Student: The target is a response regulator receiver protein from Terriglobia, possibly just one domain of it.
Target sequence: MLEKSDAGKTLILLVEDNPADVGLFRLALKDAELDCDLTVLEDGAAALSLIRHSDTGAGARIPDLAVLDLNLPKNGGLEVLEAIRANSAFANMRVAILSSSSSPRERARIEEFGVDRFITKPLDLDGFLGIGSVLKDLLREGSGQSASAL
The starting minibinder: NEEIIKDLEEIIEDLEEIKKDLEKLIKRAEKISDPRERRELLIIYYESFRAVIHDIKRLEFMIEELEQ

Structure prediction before any mutation:
Amino acid sequence: MLEKSDAGKTLILLVEDNPADVGLFRLALKDAELDCDLTVLEDGAAALSLIRHSDTGAGARIPDLAVLDLNLPKNGGLEVLEAIRANSAFANMRVAILSSSSSPRERARIEEFGVDRFITKPLDLDGFLGIGSVLKDLLREGSGQSASAL
Amino acid sequence: NEEIIKDLEEIIEDLEEIKKDLEKLIKRAEKISDPRERRELLIIYYESFRAVIHDIKRLEFMIEELEQ
Repeated sequence: MLEKSDAGKTLILLVEDNPADVGLFRLALKDAELDCDLTVLEDGAAALSLIRHSDTGAGARIPDLAVLDLNLPKNGGLEVLEAIRANSAFANMRVAILSSSSSPRERARIEEFGVDRFITKPLDLDGFLGIGSVLKDLLREGSGQSASAL
Repeated sequence: NEEIIKDLEEIIEDLEEIKKDLEKLIKRAEKISDPRERRELLIIYYESFRAVIHDIKRLEFMIEELEQ
């Protein structure tokens, strides 16, 4: 069970243009019992705008985790990842890639920028619904000092 | 290329109609009070919804390639 250390819920940003995958993602989070707020952005331009113009001081908060599809309309997921890594406000935000496929060249570039998890979208439904547990484990790995297991 | 593009557009229109029907089914399923029944139906409908969206995107990409 995830514990909140500062009275706020975990905030997850999902950047995904496919509404069916968004729906399955929501079900996967429920299956894992991951108590979170979810913000969904449907293209790379929206994600870039949020990252480049983010106001972190006036009641807006930085997500604990961003989940990025590489295959986004307008601006691709690698461009979004680069922007995240170039902005020190997001230095501690965890990043997971969730993508149908990527070339070895794309995977090498992803490793260069550094991501906390790379997830190939499972072809089967049970695999897709299992993503929630992967993300829950990821959130626990880096928040032990802030999110005690009480 | 113009005749092929028109054929692809007609197929896309048919798929958009199926997509709208699936959206209605999803909305109905979300109102089911039994959480296990609701989840089971949503899974079925989202799986089909995903397939239809994928097919539409593939055909749209083919049209873009033909228009170059």
Where do they meet?

Tutor: The binder's second helix lies across the target's helical residues P19, A20, D21, G23, L24, L27, D31, L125, F128 and L129, and reaches D17 in a loop. All structures and binding outcomes here are computed predictions, not measurements.

Student: Will mutating the binder from Y to L at position 46 and F to L at position 49 let it engage the target more strongly?

Tutor: Yes, far more strongly in the prediction, and this becomes the current lead. In the second helix, L46 keeps tyrosine's contacts with target G23, L24 and L27 and adds A20, while L49 still covers P19 and A20. Binder I43 loses target L129, and binder R38 nears the like-charged target K30. Leucines may fit this surface more closely than rings, though neither mutation is tested alone.

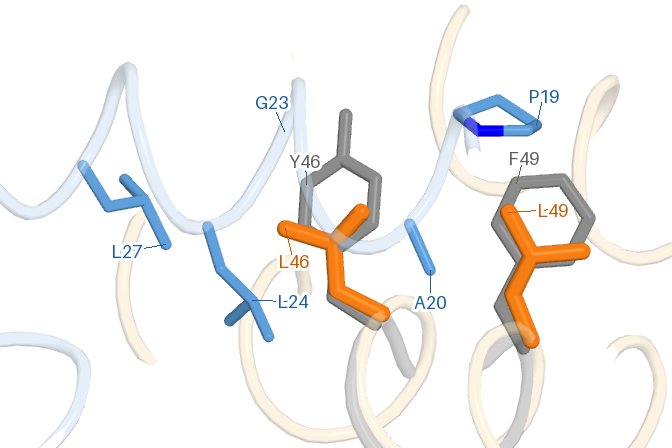
Y to L at 46 and F to L at 49 beside target P19, A20, G23, L24 and L27, with old side chains gray, new ones orange and target residues blue. Dashes in these pictures mark polar contacts in a single prediction; some don't hold up in repeat predictions, and the text doesn't count them.

Student: Are I to T at position 43 and L to I at position 49 worth making?

Tutor: Probably not; predicted binding falls sharply. The lead's I43 rests on target L125 and its L49 on P19 and A20, but the variant has no reliable placement. Threonine's polarity or isoleucine's branching near the backbone could be responsible.

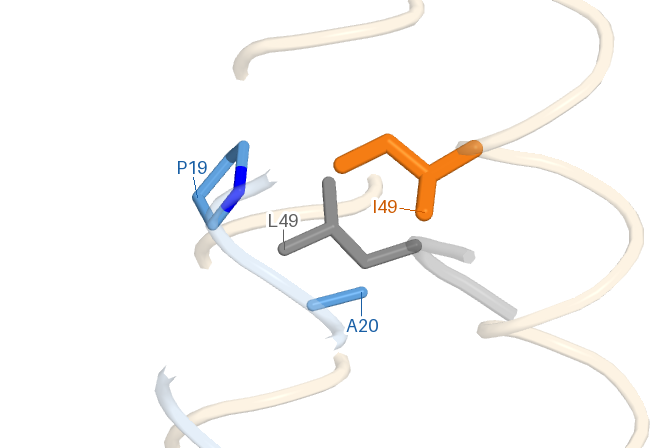
L to I at 49, near target P19 and A20.

Student: Would I to R at position 43 with L to V at position 46 bind better or worse than the current lead?

Tutor: Much worse, as modelled, again without a trustworthy pose. Arginine brings charge to the position facing target L125, and valine may be too short to span A20, G23, L24 and L27.

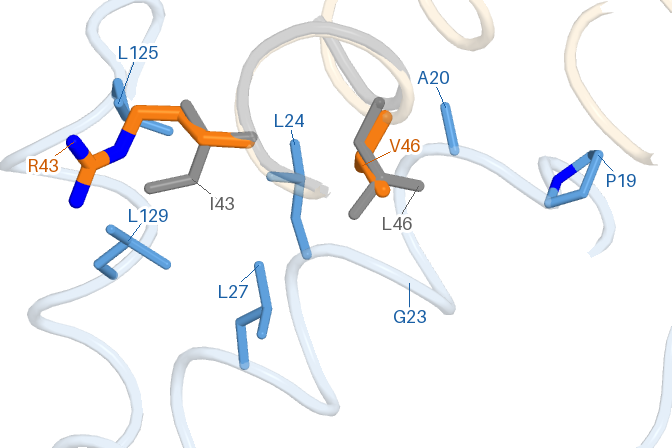
L to V at 46 and I to R at 43, laid onto the earlier pose near target L24, L27 and L125.

Student: How would you sort I to Y at position 43 with R to Y at position 50: stronger, weaker or unchanged?

Tutor: Predicted far weaker, and the docking is uncertain. Binder R50 lies against target A20 and F128, forms a salt bridge with D21 and hydrogen-bonds to the P122 backbone. Tyrosine cannot supply that charge, and a ring at 43 may also crowd target L125.

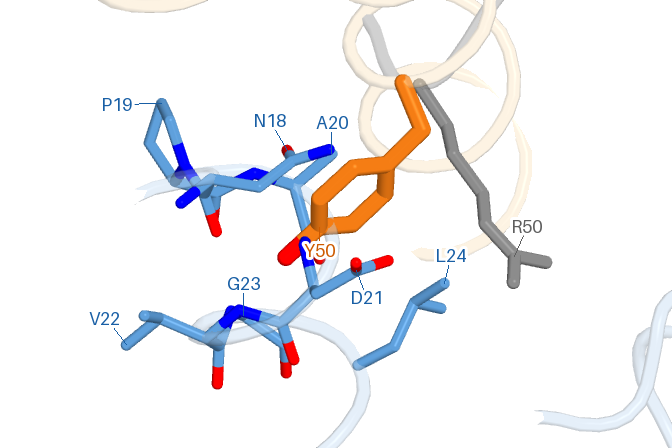
R to Y at 50, laid onto the earlier pose near target A20 and D21.

Student: Do L to G at position 49 and I to L at position 53 weaken the interaction?

Tutor: Yes, greatly, in the prediction, and no dependable pose emerges. Glycine leaves no side chain to cover target P19 and A20, and tends to loosen helices. Leucine also reshapes the position that meets target N18 and P19.

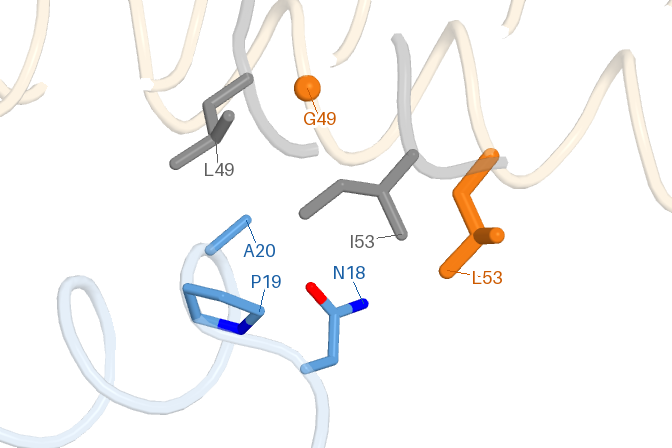
I to L at 53 and L to G at 49, near target N18, P19 and A20.

Student: Will K to E at position 19 and I to V at position 53 strengthen binding?

Tutor: No, it is expected to weaken. In the binder's first helix, K19 has no lasting contact and E19 only grazes target P19. V53 still meets target N18 and P19, so the contacts don't explain the drop.

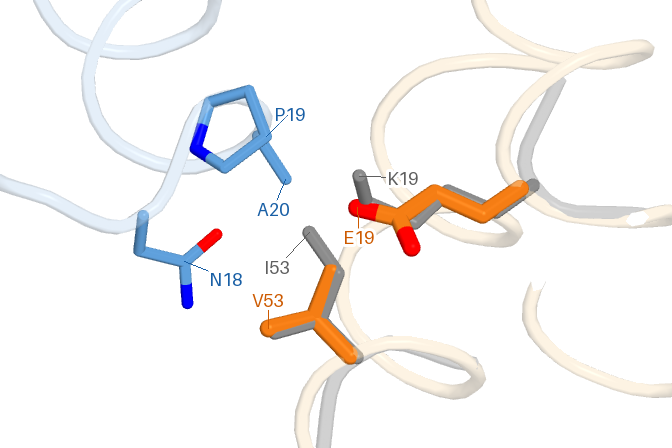
I to V at 53 and K to E at 19, near target N18, P19 and A20.

Student: Is L to F at position 46 with I to V at position 53 worthwhile?

Tutor: Probably not; a large loss is predicted. F46 keeps target G23, L24 and L27 but misses A20, as the original tyrosine does. V53 loses target P19, and binder L42 leaves target L27. The ring may hold the helix slightly away.

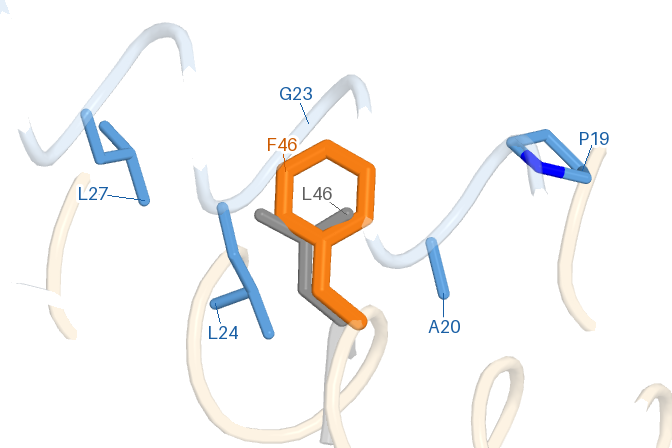
L to F at 46, beside target A20, G23, L24 and L27.

Student: Would E to L at position 23 with K to R at position 57 be better or worse?

Tutor: Better, by prediction, so both mutations enter the current lead. In the binder's first helix, E23 only brushes target P19, whereas L23 settles against its nonpolar ring. R57 preserves lysine's salt bridge with target D17. The added packing is a plausible cause, but arginine could contribute too.

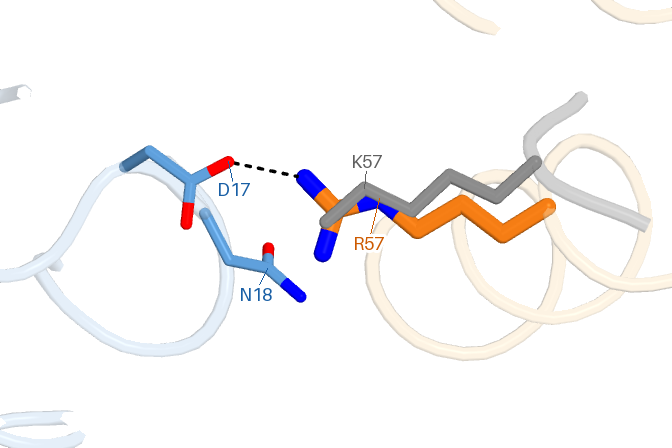
K to R at 57, near target D17 and N18.

Student: Which bin takes E to M at position 47 with H to R at position 54: stronger, weaker or unchanged?

Tutor: Stronger in the model, and both are carried into the current lead. E47 touches only target L125, while M47 reaches L24 as well, replacing a charge with a flexible, oily chain between leucines. Neither H54 nor R54 makes a lasting contact, which points toward methionine without proving it.

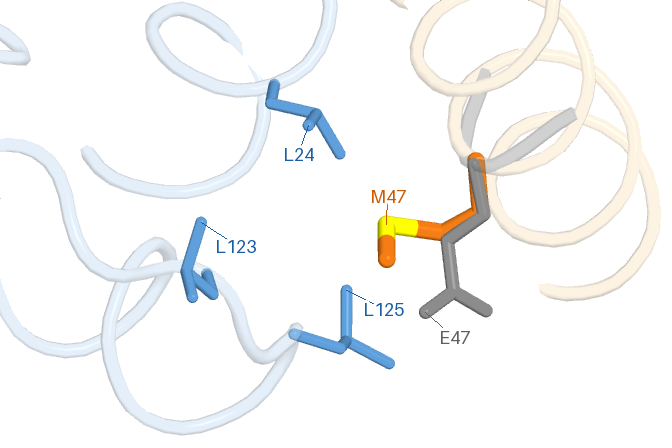
E to M at 47, near target L24, L123 and L125.

Student: Do R to Q at position 39 and M to L at position 47 weaken the interaction?

Tutor: Yes, predicted binding declines. Neutral Q39 gives up arginine's salt bridge with target D31, and L47 keeps target L24 but loses L125. Either loss could matter.

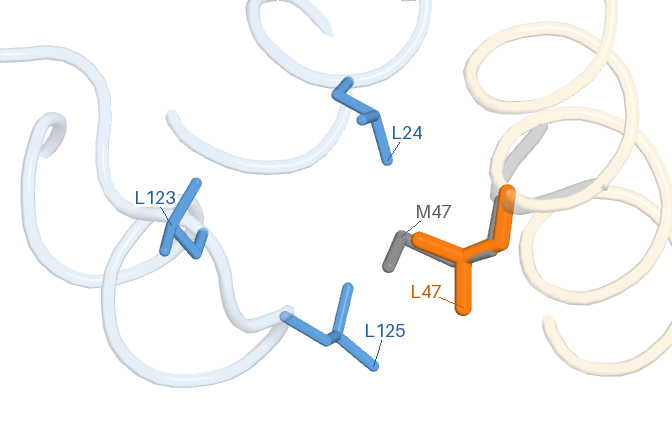
M to L at 47, near target L24, L123 and L125.

Student: Will P to F at position 35 and M to A at position 47 tighten the binder's hold?

Tutor: No, the computed hold is weaker. Position 35 makes no persistent contact with either side chain. A47 loses both target L24 and L125, presumably because a methyl group cannot reach them.

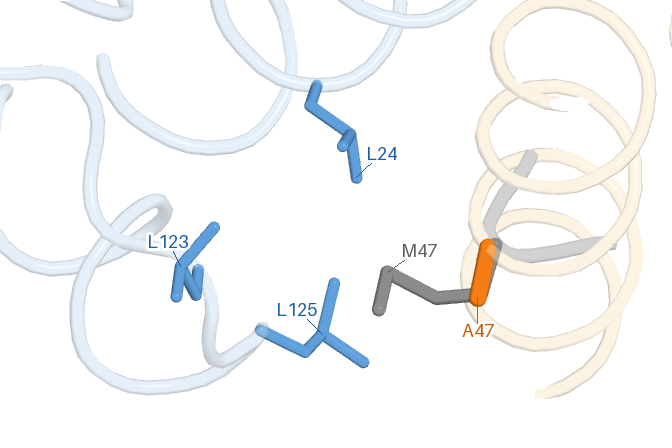
M to A at 47, near target L24, L123 and L125.

Student: What about R to Y at position 39 with R to L at position 50? Worth it?

Tutor: Probably not; binding is predicted to fall steeply. The binder adopts another pose, where neither new residue holds a contact. The salt bridges to target D31 and D21 vanish, along with R50's hydrogen bonds to the target backbone at P122 and L123. These arginines may help set the orientation.

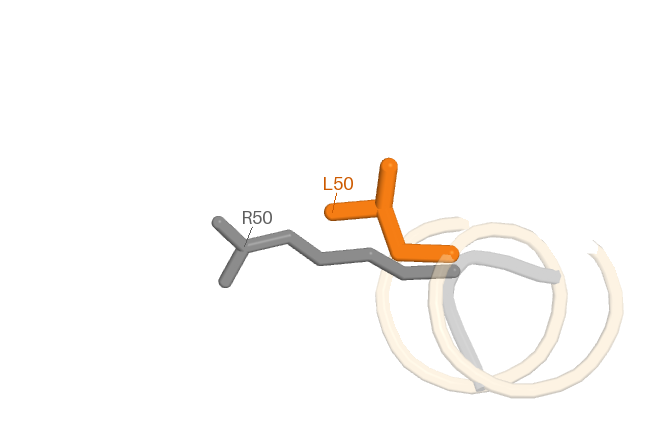
R to L at 50, with the old binder laid onto the new pose and no target residue close enough to draw.

Student: Would L to D at position 23 with L to V at position 49 bind better or worse?

Tutor: Far worse, the model suggests. Binder D23 comes away from target P19, and the shorter V49 retains only A20. The target's proline thus loses two nonpolar partners, a likely cost.

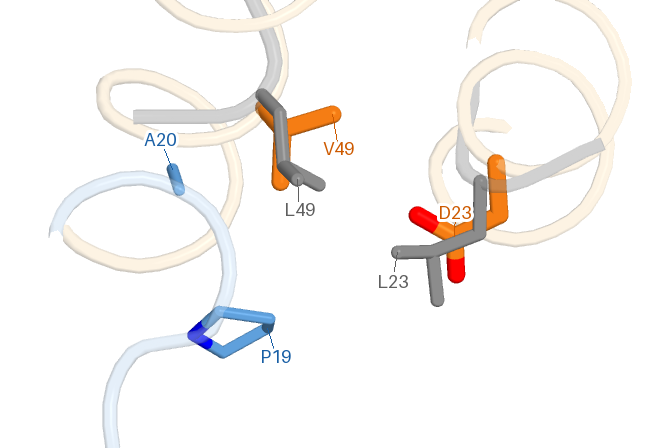
L to V at 49 and L to D at 23, near target P19 and A20.

Student: How do you classify R to N at position 50 with I to L at position 53?

Tutor: As a much weaker predicted binder. Short, neutral N50 keeps only target A20, giving up D21, F128 and the backbone bonds. L53 keeps target P19 but loses N18. The disturbance spreads, with binder L23 leaving target P19 and binder L46 leaving A20.

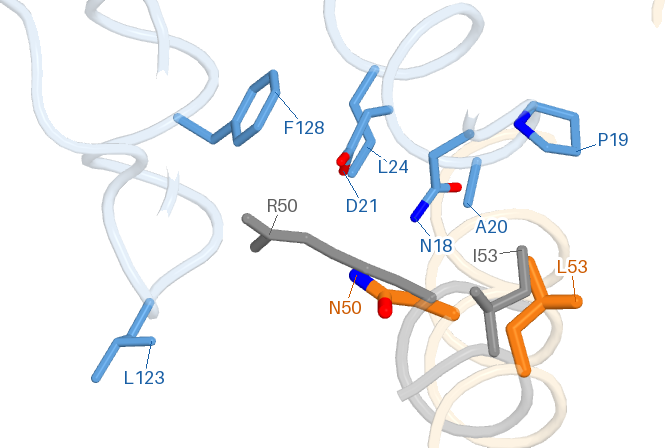
R to N at 50 and I to L at 53, near target N18, P19, A20, D21 and F128.

Student: Do L to Q at position 46 and R to Q at position 50 loosen the interaction?

Tutor: Yes, it is expected to loosen. The pose changes, and neither glutamine keeps a stable contact. Glutamine seems too polar for the patch around target L24 and L27, and lacks the charge to complement D21.

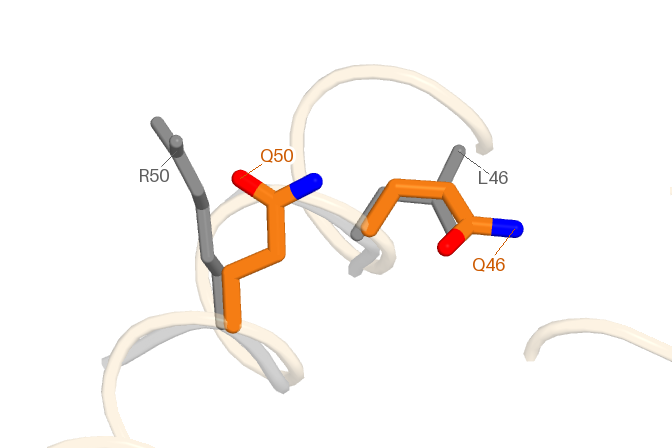
R to Q at 50 and L to Q at 46, with the old binder laid onto the new pose and no target residue near enough to draw.

Student: Will L to F at position 23 and M to Y at position 47 engage the target more strongly?

Tutor: No, far less strongly, as computed. Binder F23 still meets target P19. Y47 keeps target L125 and gains a hydrogen bond to the L123 backbone, but loses L24. Meanwhile binder L46 loses target A20 and binder L49 loses P19, so the rings may disrupt neighboring packing.

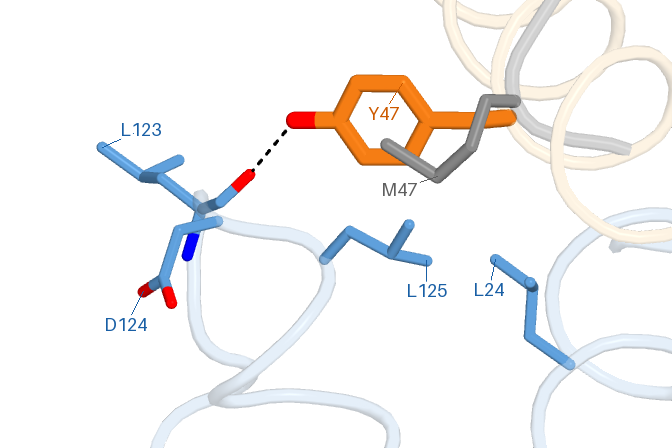
M to Y at 47, near target L24, L123 and L125.

Student: Is it worth trying R to Y at position 39 with L to F at position 46?

Tutor: Probably not; predicted binding drops. Y39 touches target L27 and hydrogen-bonds to D31 in place of the salt bridge. F46 again misses target A20, and binder L42 again leaves L27, a recurrence that suggests the ring fits poorly.

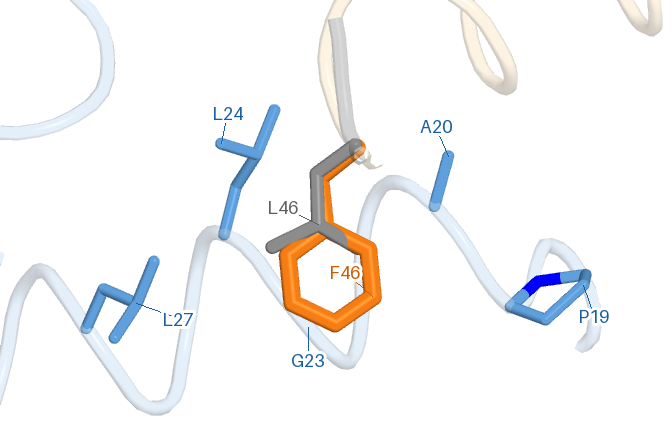
L to F at 46, near target A20, G23, L24 and L27.

Student: Would L to V at position 42 with I to L at position 53 fare better or worse than the current lead?

Tutor: Worse, in the prediction. The shorter V42 hardly reaches target L27, and L53 again keeps target P19 without N18. Binder I43 picks up L27, apparently without making up the difference.

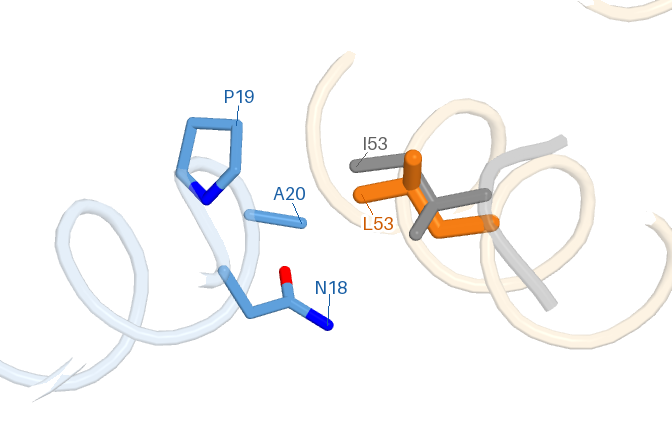
I to L at 53, near target N18, P19 and A20.

Student: Which design comes out best overall?

Tutor: The lead from step nine, carrying L23, L46, M47, L49, R54 and R57. It is predicted to bind far better than the start, with a confidently modelled interface.
Its sequence: NEEIIKDLEEIIEDLEEIKKDLLKLIKRAEKISDPRERRELLIIYLMSLRAVIRDIRRLEFMIEELEQ

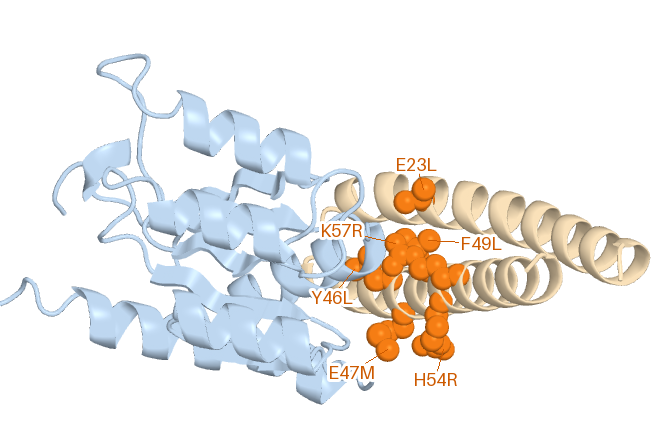
The final complex, with the target pale blue, the binder pale orange and side chains that differ from the start as orange spheres.

Student: So what does this target want from a binder?

Tutor: Since mutations come in pairs, individual preferences are inferences. The predictions favor a nonpolar core without aromatic rings: binder L46 across target A20, G23, L24 and L27; binder L23, L49 and I53 around target P19; binder L42 against target L27; and binder I43 and M47 at target L125, with methionine also reaching L24.

Around that core they favor positive side chains facing the target's aspartates: binder R39 with D31, R57 with D17, and especially R50 with D21, where arginine also bonds to the loop backbone. They disfavor replacing R50, putting rings at 46 or 47, and shortening the core side chains or making them polar.